A phenylalanine on a beta strand sits in the middle of this binding site, with helices and loops around it. The target is a DUF1330 domain-containing protein from Gammaproteobacteria, possibly just one domain of it, and the binder is a nanobody.

Target: MPYFIYRIETDKTLEQLETFPKYRDAIEKARELRAAQTAGETATVKIIFAQNPTEAERLLLTPREAPVEGDD

Starting nanobody: EVQLVESGGGLVQPGGSLRLSCAASGSTSGFLLQAWYRQAPGKGRELVAGINIVGRIAYADSVKGRFTISRDNAKNTLYLQMNSLRPEDTAVYYCAFKSSAALDDEGESYWGQGTLVTVSS

Computed backbone of the complex, before any changes:
Amino acid sequence: MPYFIYRIETDKTLEQLETFPKYRDAIEKARELRAAQTAGETATVKIIFAQNPTEAERLLLTPREAPVEGDD
Amino acid sequence: EVQLVESGGGLVQPGGSLRLSCAASGSTSGFLLQAWYRQAPGKGRELVAGINIVGRIAYADSVKGRFTISRDNAKNTLYLQMNSLRPEDTAVYYCAFKSSAALDDEGESYWGQGTLVTVSS
Repeated sequence: MPYFIYRIETDKTLEQLETFPKYRDAIEKARELRAAQTAGETATVKIIFAQNPTEAERLLLTPREAPVEGDD
Repeated sequence: EVQLVESGGGLVQPGGSLRLSCAASGSTSGFLLQAWYRQAPGKGRELVAGINIVGRIAYADSVKGRFTISRDNAKNTLYLQMNSLRPEDTAVYYCAFKSSAALDDEGESYWGQGTLVTVSS
């Protein structure tokens, strides 16, 4: 199961960056990318596991479906 | 709207086993990721294992083959079976139910207070 690194802009534009077979390598790269960001940057760096980039992007854009129940 | 309570931590000798539980109260439907993280003293929080909404399971390389994540939808409970424990597994273990499929996105997440696992001779 690969780990994908994406840059996500505030308008939800996704940029696929790097892919790693190991989570440890993915988190190290994500930390490096975040540390290199300047104060004016609004894009976020995310790590996601998925079978392929199409699945990863679908999941990154999927909102949580909240249940609509009464307050009990 | 969701409260998470971890249990099952404790002191165990190397090679031993523990089963962690994360009991959720409230509605657990629609979360994109349910996962266990851990944090050792002086270190950052790291992924241990996760199940996403489409059923993909990921493990940190250090626990692959030794730990098993599972869930029981009828009980709204997430489990982590930890076998062949090593001293480096010593940490506070947290469960998280996340509204994002991203592993390191902490926004819109519910976290438990954690359960301590100590692996020592």

Structures and outcomes here all come from computation, and none has been confirmed by experiment. Numbering runs sequentially along each chain, not by an antibody scheme.

At the start, the binder's CDR2 loop covers that phenylalanine, Phe49, while CDR3 runs along the target's Lys46 and Ile47 and CDR1 meets the loop around its Arg64. Each trial changes the best binder so far, called the template.

## Trial 1: Ser27, Ala102

Do Ser27 to Tyr and Ala102 to Ser help, hurt or make no difference?

Result: They are predicted to help. In CDR1, Ser27 only grazes the target, whereas tyrosine reaches far enough to lie against its Arg64 and Pro67 and hydrogen-bond to its Glu65 backbone. In CDR3, Ser102 bonds to the target's Ile47 backbone as the binder's Asp104 lets go. Both changes enter the template.

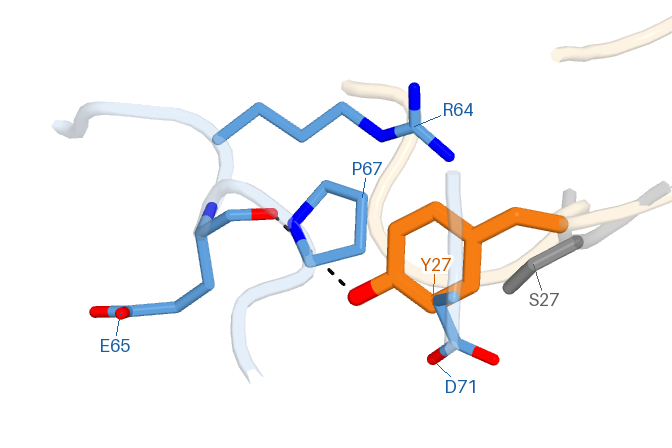
Ser27 to Tyr near target Arg64, Glu65 and Pro67, with the old side chain gray, the new one orange and target residues blue. Here and below, any dashes link polar atoms that lie close in one sampled model; the text goes by what most predictions agree on, which may be fewer bonds.

## Trial 2: Ser29, Arg56

What happens to binding with Ser29 to Asn and Arg56 to Asn?

Result: It likely stays put, and neither is kept. Position 29 bonds to the target's Arg64 through its own backbone, which asparagine preserves. In CDR2, Asn56 trades arginine's salt bridge with target Glu55 for a hydrogen bond and still touches Met1, Phe49 and Gln51, so the charge seems dispensable.

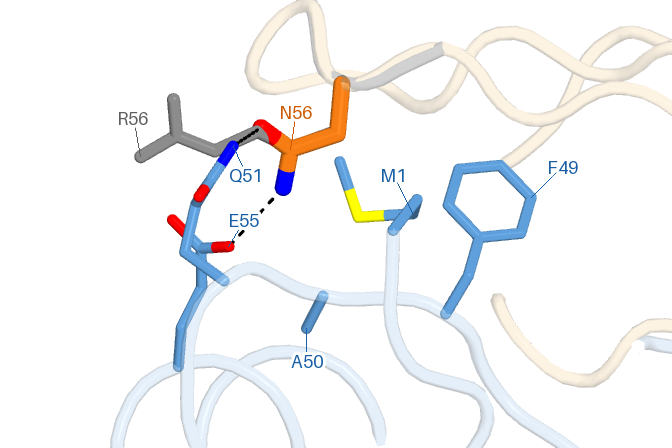
Arg56 to Asn beside target Met1, Phe49, Gln51 and Glu55.

## Trial 3: Tyr27, Ser102

With Tyr27 to Val and Ser102 to Ala, would the complex be more or less stable?

Result: Less stable, by prediction. Short Val27 loses tyrosine's hold on the target's Arg64, Glu65 and Pro67. Ala102 cannot bond to the target's Ile47 backbone, but binder Asp104 resumes that role, making tyrosine the likelier loss.

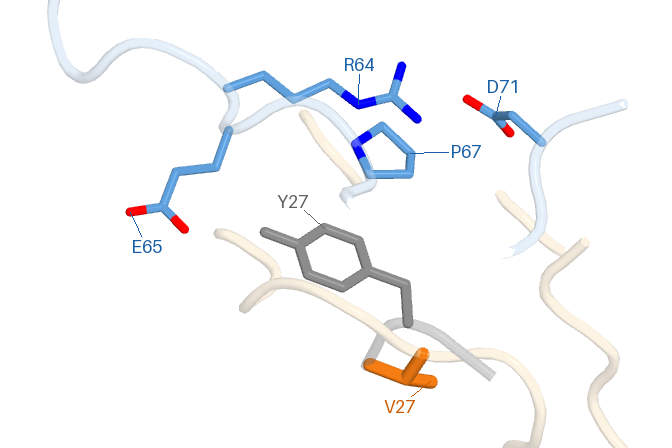
Tyr27 to Val near target Arg64, Glu65 and Pro67.

## Trial 4: Thr28, Leu103

Are Thr28 to Lys and Leu103 to Phe a gain, a loss or a wash?

Result: A large predicted loss. Position 28 hardly engages the target either way. Phe103 keeps leucine's contacts with target Tyr3, Tyr23 and Phe49, but the binder's Leu33 and Asn52 come off Phe49. The bulkier ring may wedge the surfaces apart.

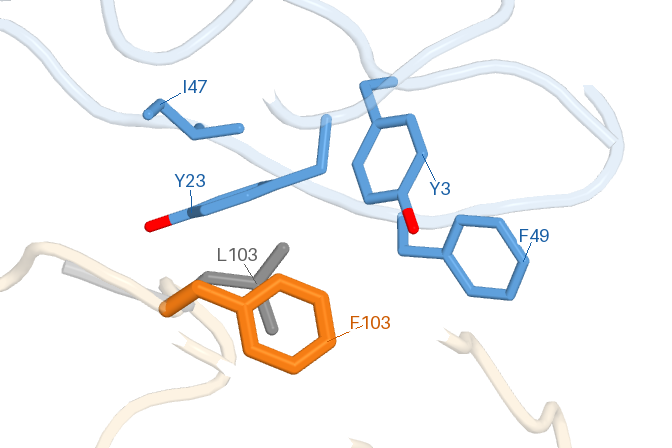
Leu103 to Phe among target Tyr3, Tyr23, Ile47 and Phe49.

## Trial 5: Gly50, Asp105

How would you rate Gly50 to Asn with Asp105 to Val?

Result: They are predicted to hurt badly, leaving no reliable binding arrangement. Gly50 in CDR2 just brushes the target's Phe49, perhaps with little room for a side chain. Valine cannot replace Asp105's salt bridge with target Lys46. Either could be responsible.

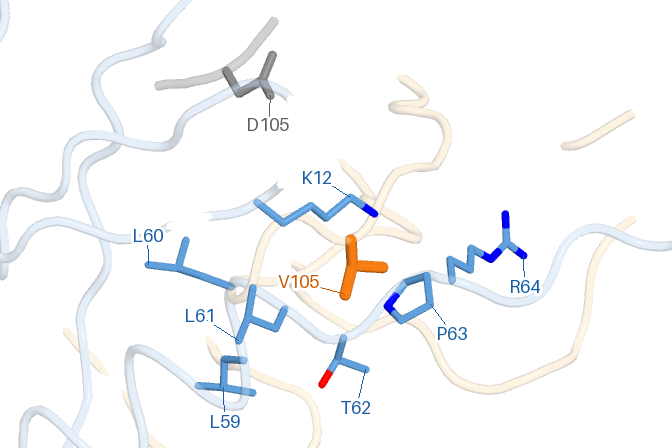
Asp105 to Val, drawn on the template's pose, with target Leu59, Leu60, Thr62 and Arg64.

## Trial 6: Phe31, Ser99

Where does binding go with Phe31 to Tyr and Ser99 to Gln?

Result: It likely goes down. Both original residues rest against the target's Arg64. Tyr31 loses steady contact and Gln99 only skims it, so the enlarged side chains seem to fit this loop less well.

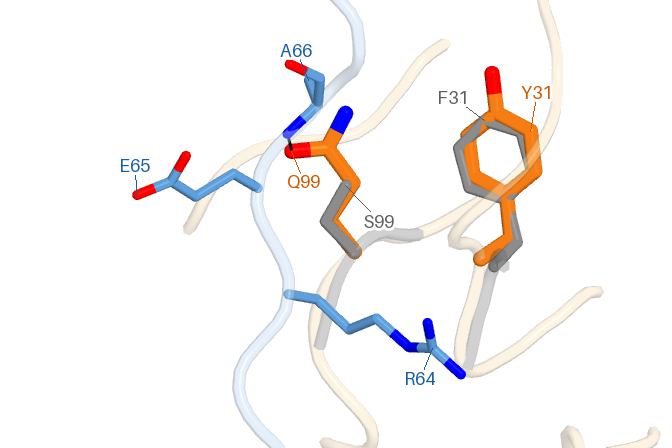
Ser99 to Gln and Phe31 to Tyr near target Arg64, Glu65 and Ala66.

## Trial 7: Ser99, Asp104, Glu108

Would Ser99 to Arg, Asp104 to Asn and Glu108 to Ser make the complex more or less stable?

Result: More stable, by prediction. Arg99 leaves the target's Arg64 for a salt bridge with its Glu65, and Ser108 hydrogen-bonds to Arg64, which Glu108 never steadily reached. Asn104 gives up a salt bridge with target Arg34 but bonds to the backbone of Val45 and Ile47, plausibly because an amide can both donate and accept hydrogen bonds. All three enter the template and share the credit.

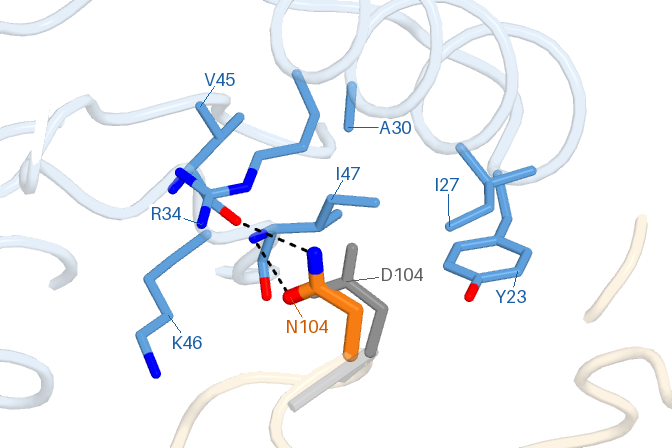
Asp104 to Asn beside target Arg34, Val45, Lys46 and Ile47.

## Trial 8: Gly50, Arg99, Asn104

Gain, loss or wash for Gly50 to Arg, Arg99 to Ser and Asn104 to Gln?

Result: A large predicted loss, with no dependable pose. Arginine may crowd the target's Phe49, Ser99 cannot form the salt bridge to its Glu65, and glutamine may overshoot the backbone that Asn104 holds. These effects cannot be separated.

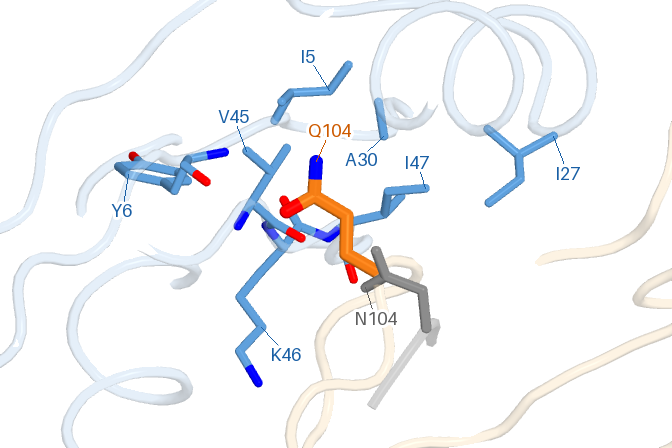
Asn104 to Gln, drawn on the template's pose, with target Val45, Lys46 and Ile47.

## Trial 9: Ser29, Tyr59

Do Ser29 to Glu and Tyr59 to Lys help or hurt?

Result: They are predicted to hurt. Ser29 now only brushes the target's Glu65, and Glu29 makes no steady contact, possibly through like-charge repulsion. In CDR2, Lys59 keeps the backbone bond to target Tyr3, so the contacts leave the cause uncertain.

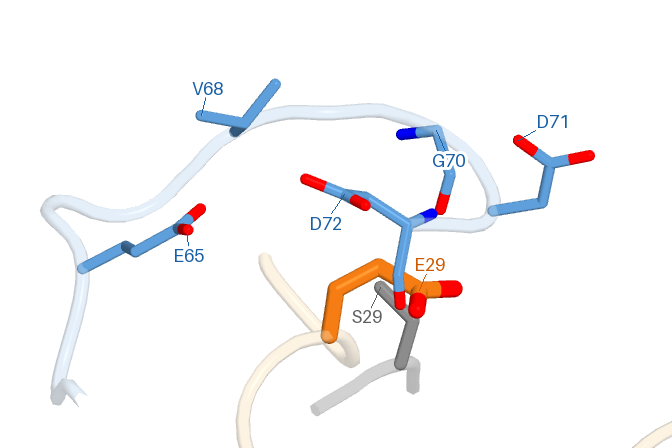
Ser29 to Glu near target Glu65, Asp71 and Asp72.

## Trial 10: Gly50, Ser102

What becomes of binding with Gly50 to Ile and Ser102 to Phe?

Result: It likely falls sharply. Ile50 presses on the target's Phe49, and Phe102 spreads beyond its Lys46 to Ile8, Ile48 and Leu60. Yet the binder's Leu32 leaves target Thr62, and its Arg56 and Ala58 leave Met1. Added bulk may shift the whole nanobody, outweighing the new hydrophobic contacts.

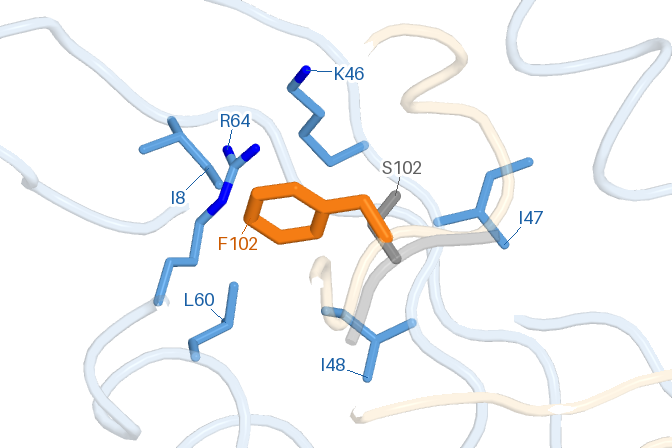
Ser102 to Phe among target Ile8, Lys46, Ile48 and Leu60.

## Trial 11: Gly30, Asn104

Is the complex more or less stable with Gly30 to His and Asn104 to Tyr?

Result: Less stable, by prediction. His30 reaches the target's Glu65 and Ala66, where glycine made little contact. Tyr104 leans on the target helix at Ile27, Ala30 and Arg31 but forfeits asparagine's bonds to the strand backbone, probably a poor exchange.

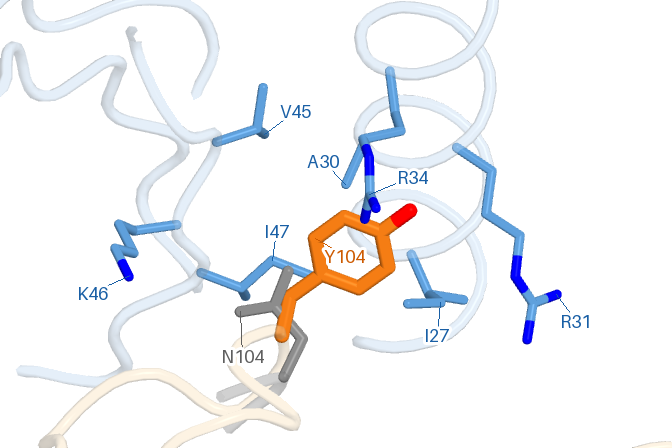
Asn104 to Tyr among target Ile27, Ala30, Arg31, Val45 and Ile47.

## Trial 12: Tyr27, Arg56, Asn104

Do Tyr27 to Ser, Arg56 to Asn and Asn104 to Gly add up to a gain, a loss or a wash?

Result: A predicted loss. Ser27 drops tyrosine's bond to the target's Glu65, and Gly104 has no side chain to hold its Val45 and Ile47. Asn56 makes the same contacts as in trial 2, where it was tolerated, so suspicion falls on the other two.

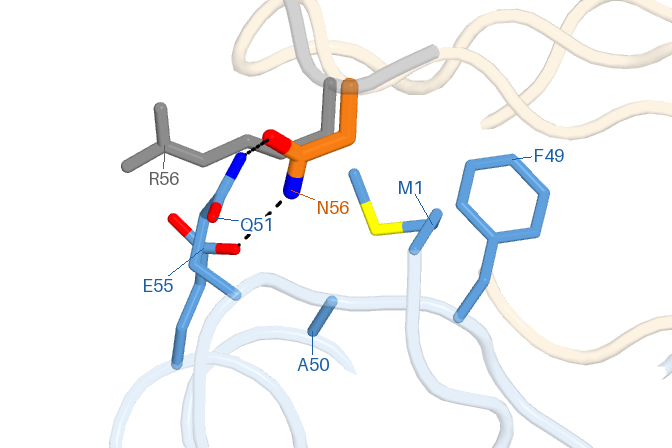
Arg56 to Asn beside target Met1, Phe49, Gln51 and Glu55.

## Trial 13: Arg56, Ser100, Asp105

How would you rate Arg56 to Lys, Ser100 to Ala and Asp105 to Asn?

Result: They are predicted to hurt badly, and no convincing pose emerges. Lys56 keeps its charge, and Ser100 had only glancing contact. Neutral Asn105, however, cannot form aspartate's salt bridges with the target's Lys46 and Arg64, making it a plausible, though unproven, cause.

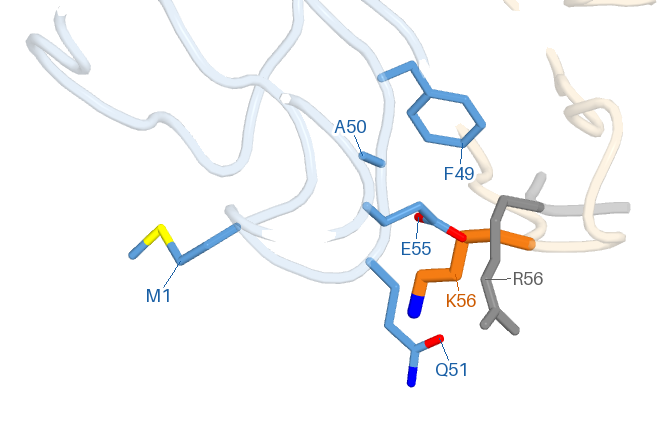
Arg56 to Lys near target Met1, Phe49, Gln51 and Glu55.

## Trial 14: Tyr59, Ser100, Ser108

What happens to binding with Tyr59 to Phe, Ser100 to Tyr and Ser108 to Tyr?

Result: It likely goes down. Phe59 retains the backbone bond to the target's Tyr3. Tyr100 gains contact with target Lys46, Leu60 and Arg64, while Tyr108 touches Arg64 without serine's hydrogen bond. That lost bond, or crowding by the rings, may be the cost.

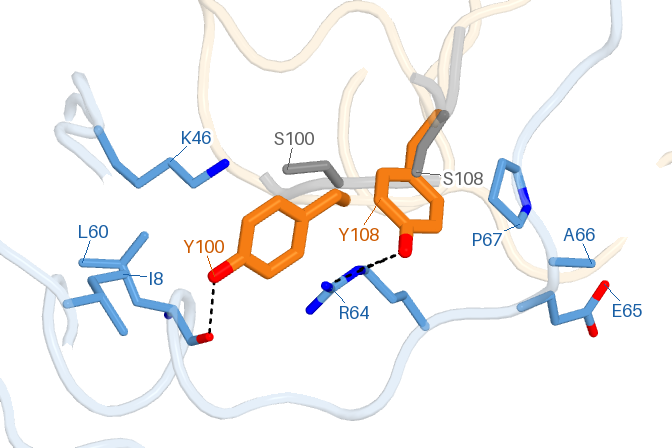
Ser100 to Tyr and Ser108 to Tyr near target Lys46, Leu60, Arg64 and Ala66.

## Trial 15: Ser29, Tyr59

Would Ser29 to Lys and Tyr59 to Ile leave the complex more or less stable?

Result: About equally stable, by prediction, and neither is kept. Lys29 finds no steady partner despite the target's nearby Glu65. Ile59 loses the backbone bond to target Tyr3, suggesting that this bond is not essential.

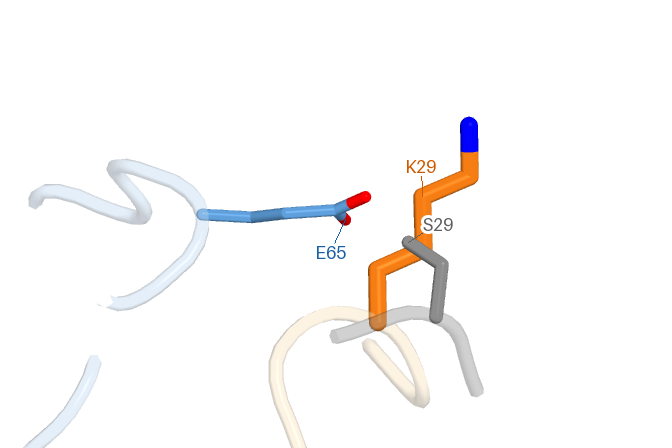
Ser29 to Lys near target Glu65.

## Trial 16: Arg56, Leu103

Gain, loss or wash for Arg56 to Ile and Leu103 to Lys?

Result: A large predicted loss, with no trustworthy pose. Isoleucine cannot hydrogen-bond to the target's Gln51 and Glu55 as arginine does. Lysine would put a charge where leucine nestles among target Tyr3, Tyr23, Ile47 and Phe49. Both are plausible mismatches.

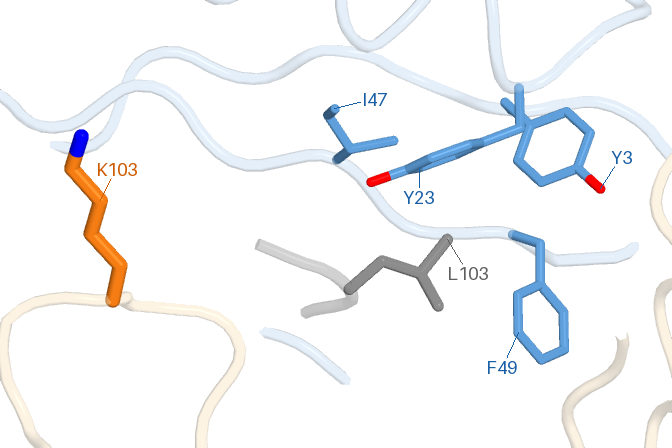
Leu103 to Lys, drawn on the template's pose, among target Tyr3, Tyr23, Ile47 and Phe49.

## Trial 17: Ala101, Ser102

Do Ala101 to Pro and Ser102 to Ala help or hurt?

Result: They are predicted to help. Ala101 touches the target's Leu59, while proline's nonpolar ring also reaches Ile48 and Leu60 and may stiffen CDR3. Ala102 rests on target Lys46 just as serine does. Proline is the likelier contributor, though it is not tested alone. Both enter the template.

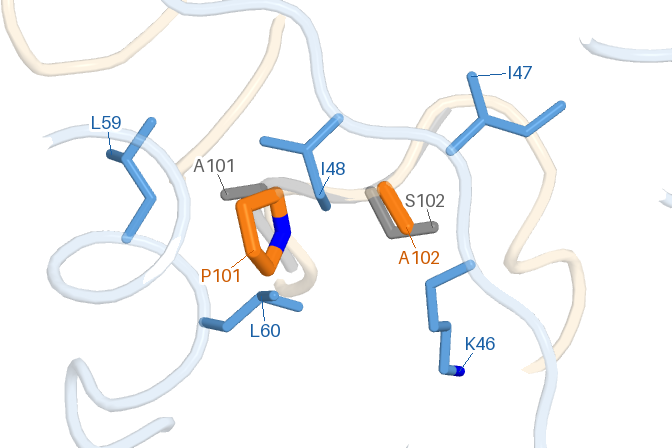
Ala101 to Pro and Ser102 to Ala beside target Lys46, Ile48, Leu59 and Leu60.

## Trial 18: Ala58, Leu103

Where does binding go with Ala58 to Phe and Leu103 to Tyr?

Result: It likely falls sharply, as no credible pose is found. Ala58 and Leu103 both sit against the target's Tyr3 and Phe49, so adding rings at both positions may overfill a shared space.

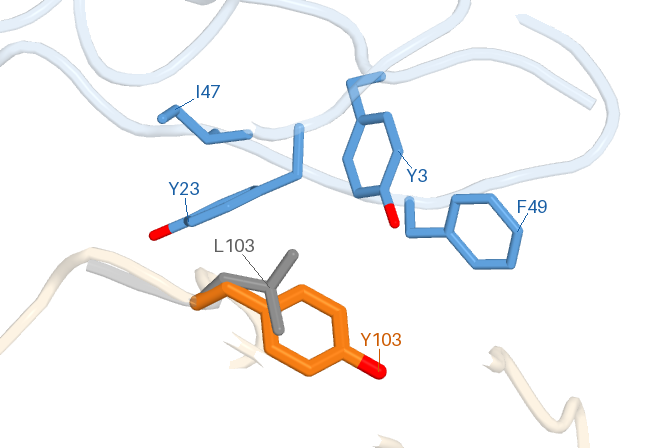
Leu103 to Tyr near target Tyr3, Tyr23, Ile47 and Phe49.

## Trial 19: Leu33, Asn104

With Leu33 to Tyr and Asn104 to Val, is the complex more or less stable?

Result: Far less stable, by prediction, with no reliable pose. Tyrosine may be too large for Leu33's place against the target's Phe49, and valine's side chain cannot hydrogen-bond to the backbone of its Val45 and Ile47.

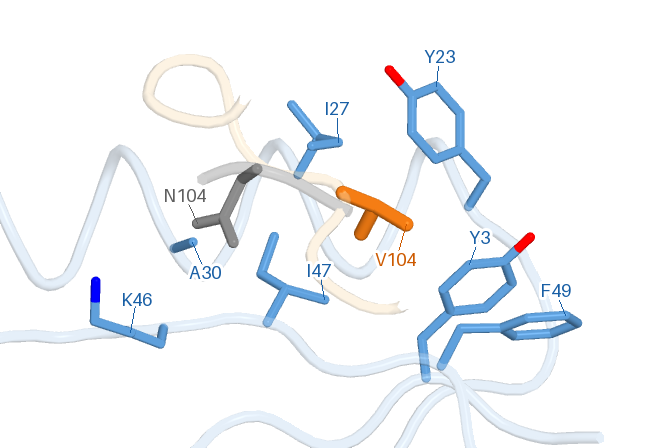
Asn104 to Val near target Ile27, Ala30, Lys46 and Ile47.

## What this target wants

The best design is the template from trial 17, carrying Tyr27, Arg99, Pro101, Asn104 and Ser108. It is predicted to bind far better than the start, though its modelled interface is only moderately confident.

Final nanobody: EVQLVESGGGLVQPGGSLRLSCAASGYTSGFLLQAWYRQAPGKGRELVAGINIVGRIAYADSVKGRFTISRDNAKNTLYLQMNSLRPEDTAVYYCAFKRSPALNDEGSSYWGQGTLVTVSS

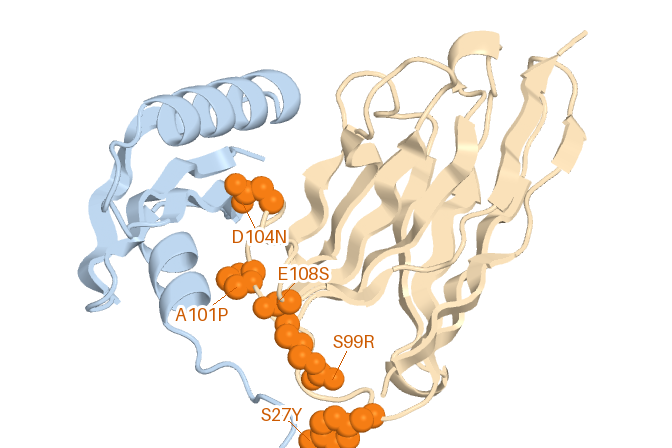
The final complex, target pale blue and binder pale orange, with side chains that differ from the start as orange spheres.

Because changes come in groups, each preference is an inference. The predictions favor a close fit around the target's Phe49, with leucine at binder positions 33 and 103, glycine at 50 and alanine at 58. Position 56 suits a hydrogen-bonding arginine or asparagine facing target Gln51 and Glu55.

In CDR3, they favor proline at 101 against the target's Ile48, Leu59 and Leu60, and a small residue at 102. Leu103 and Asn104 hydrogen-bond to the target's strand backbone, and Asp105 supplies a negative charge for its Lys46. Tyr27, Arg99 and Ser108 arrive with predicted gains near the target's Arg64 and Glu65, but those contacts are not steady in the final model, so they are less certain.

The predictions argue against adding bulk around the target's Phe49, putting a charge at binder position 103, replacing Asn104 or removing the charge of Asp105. Large rings that merely touch more surface are no guarantee of a better design.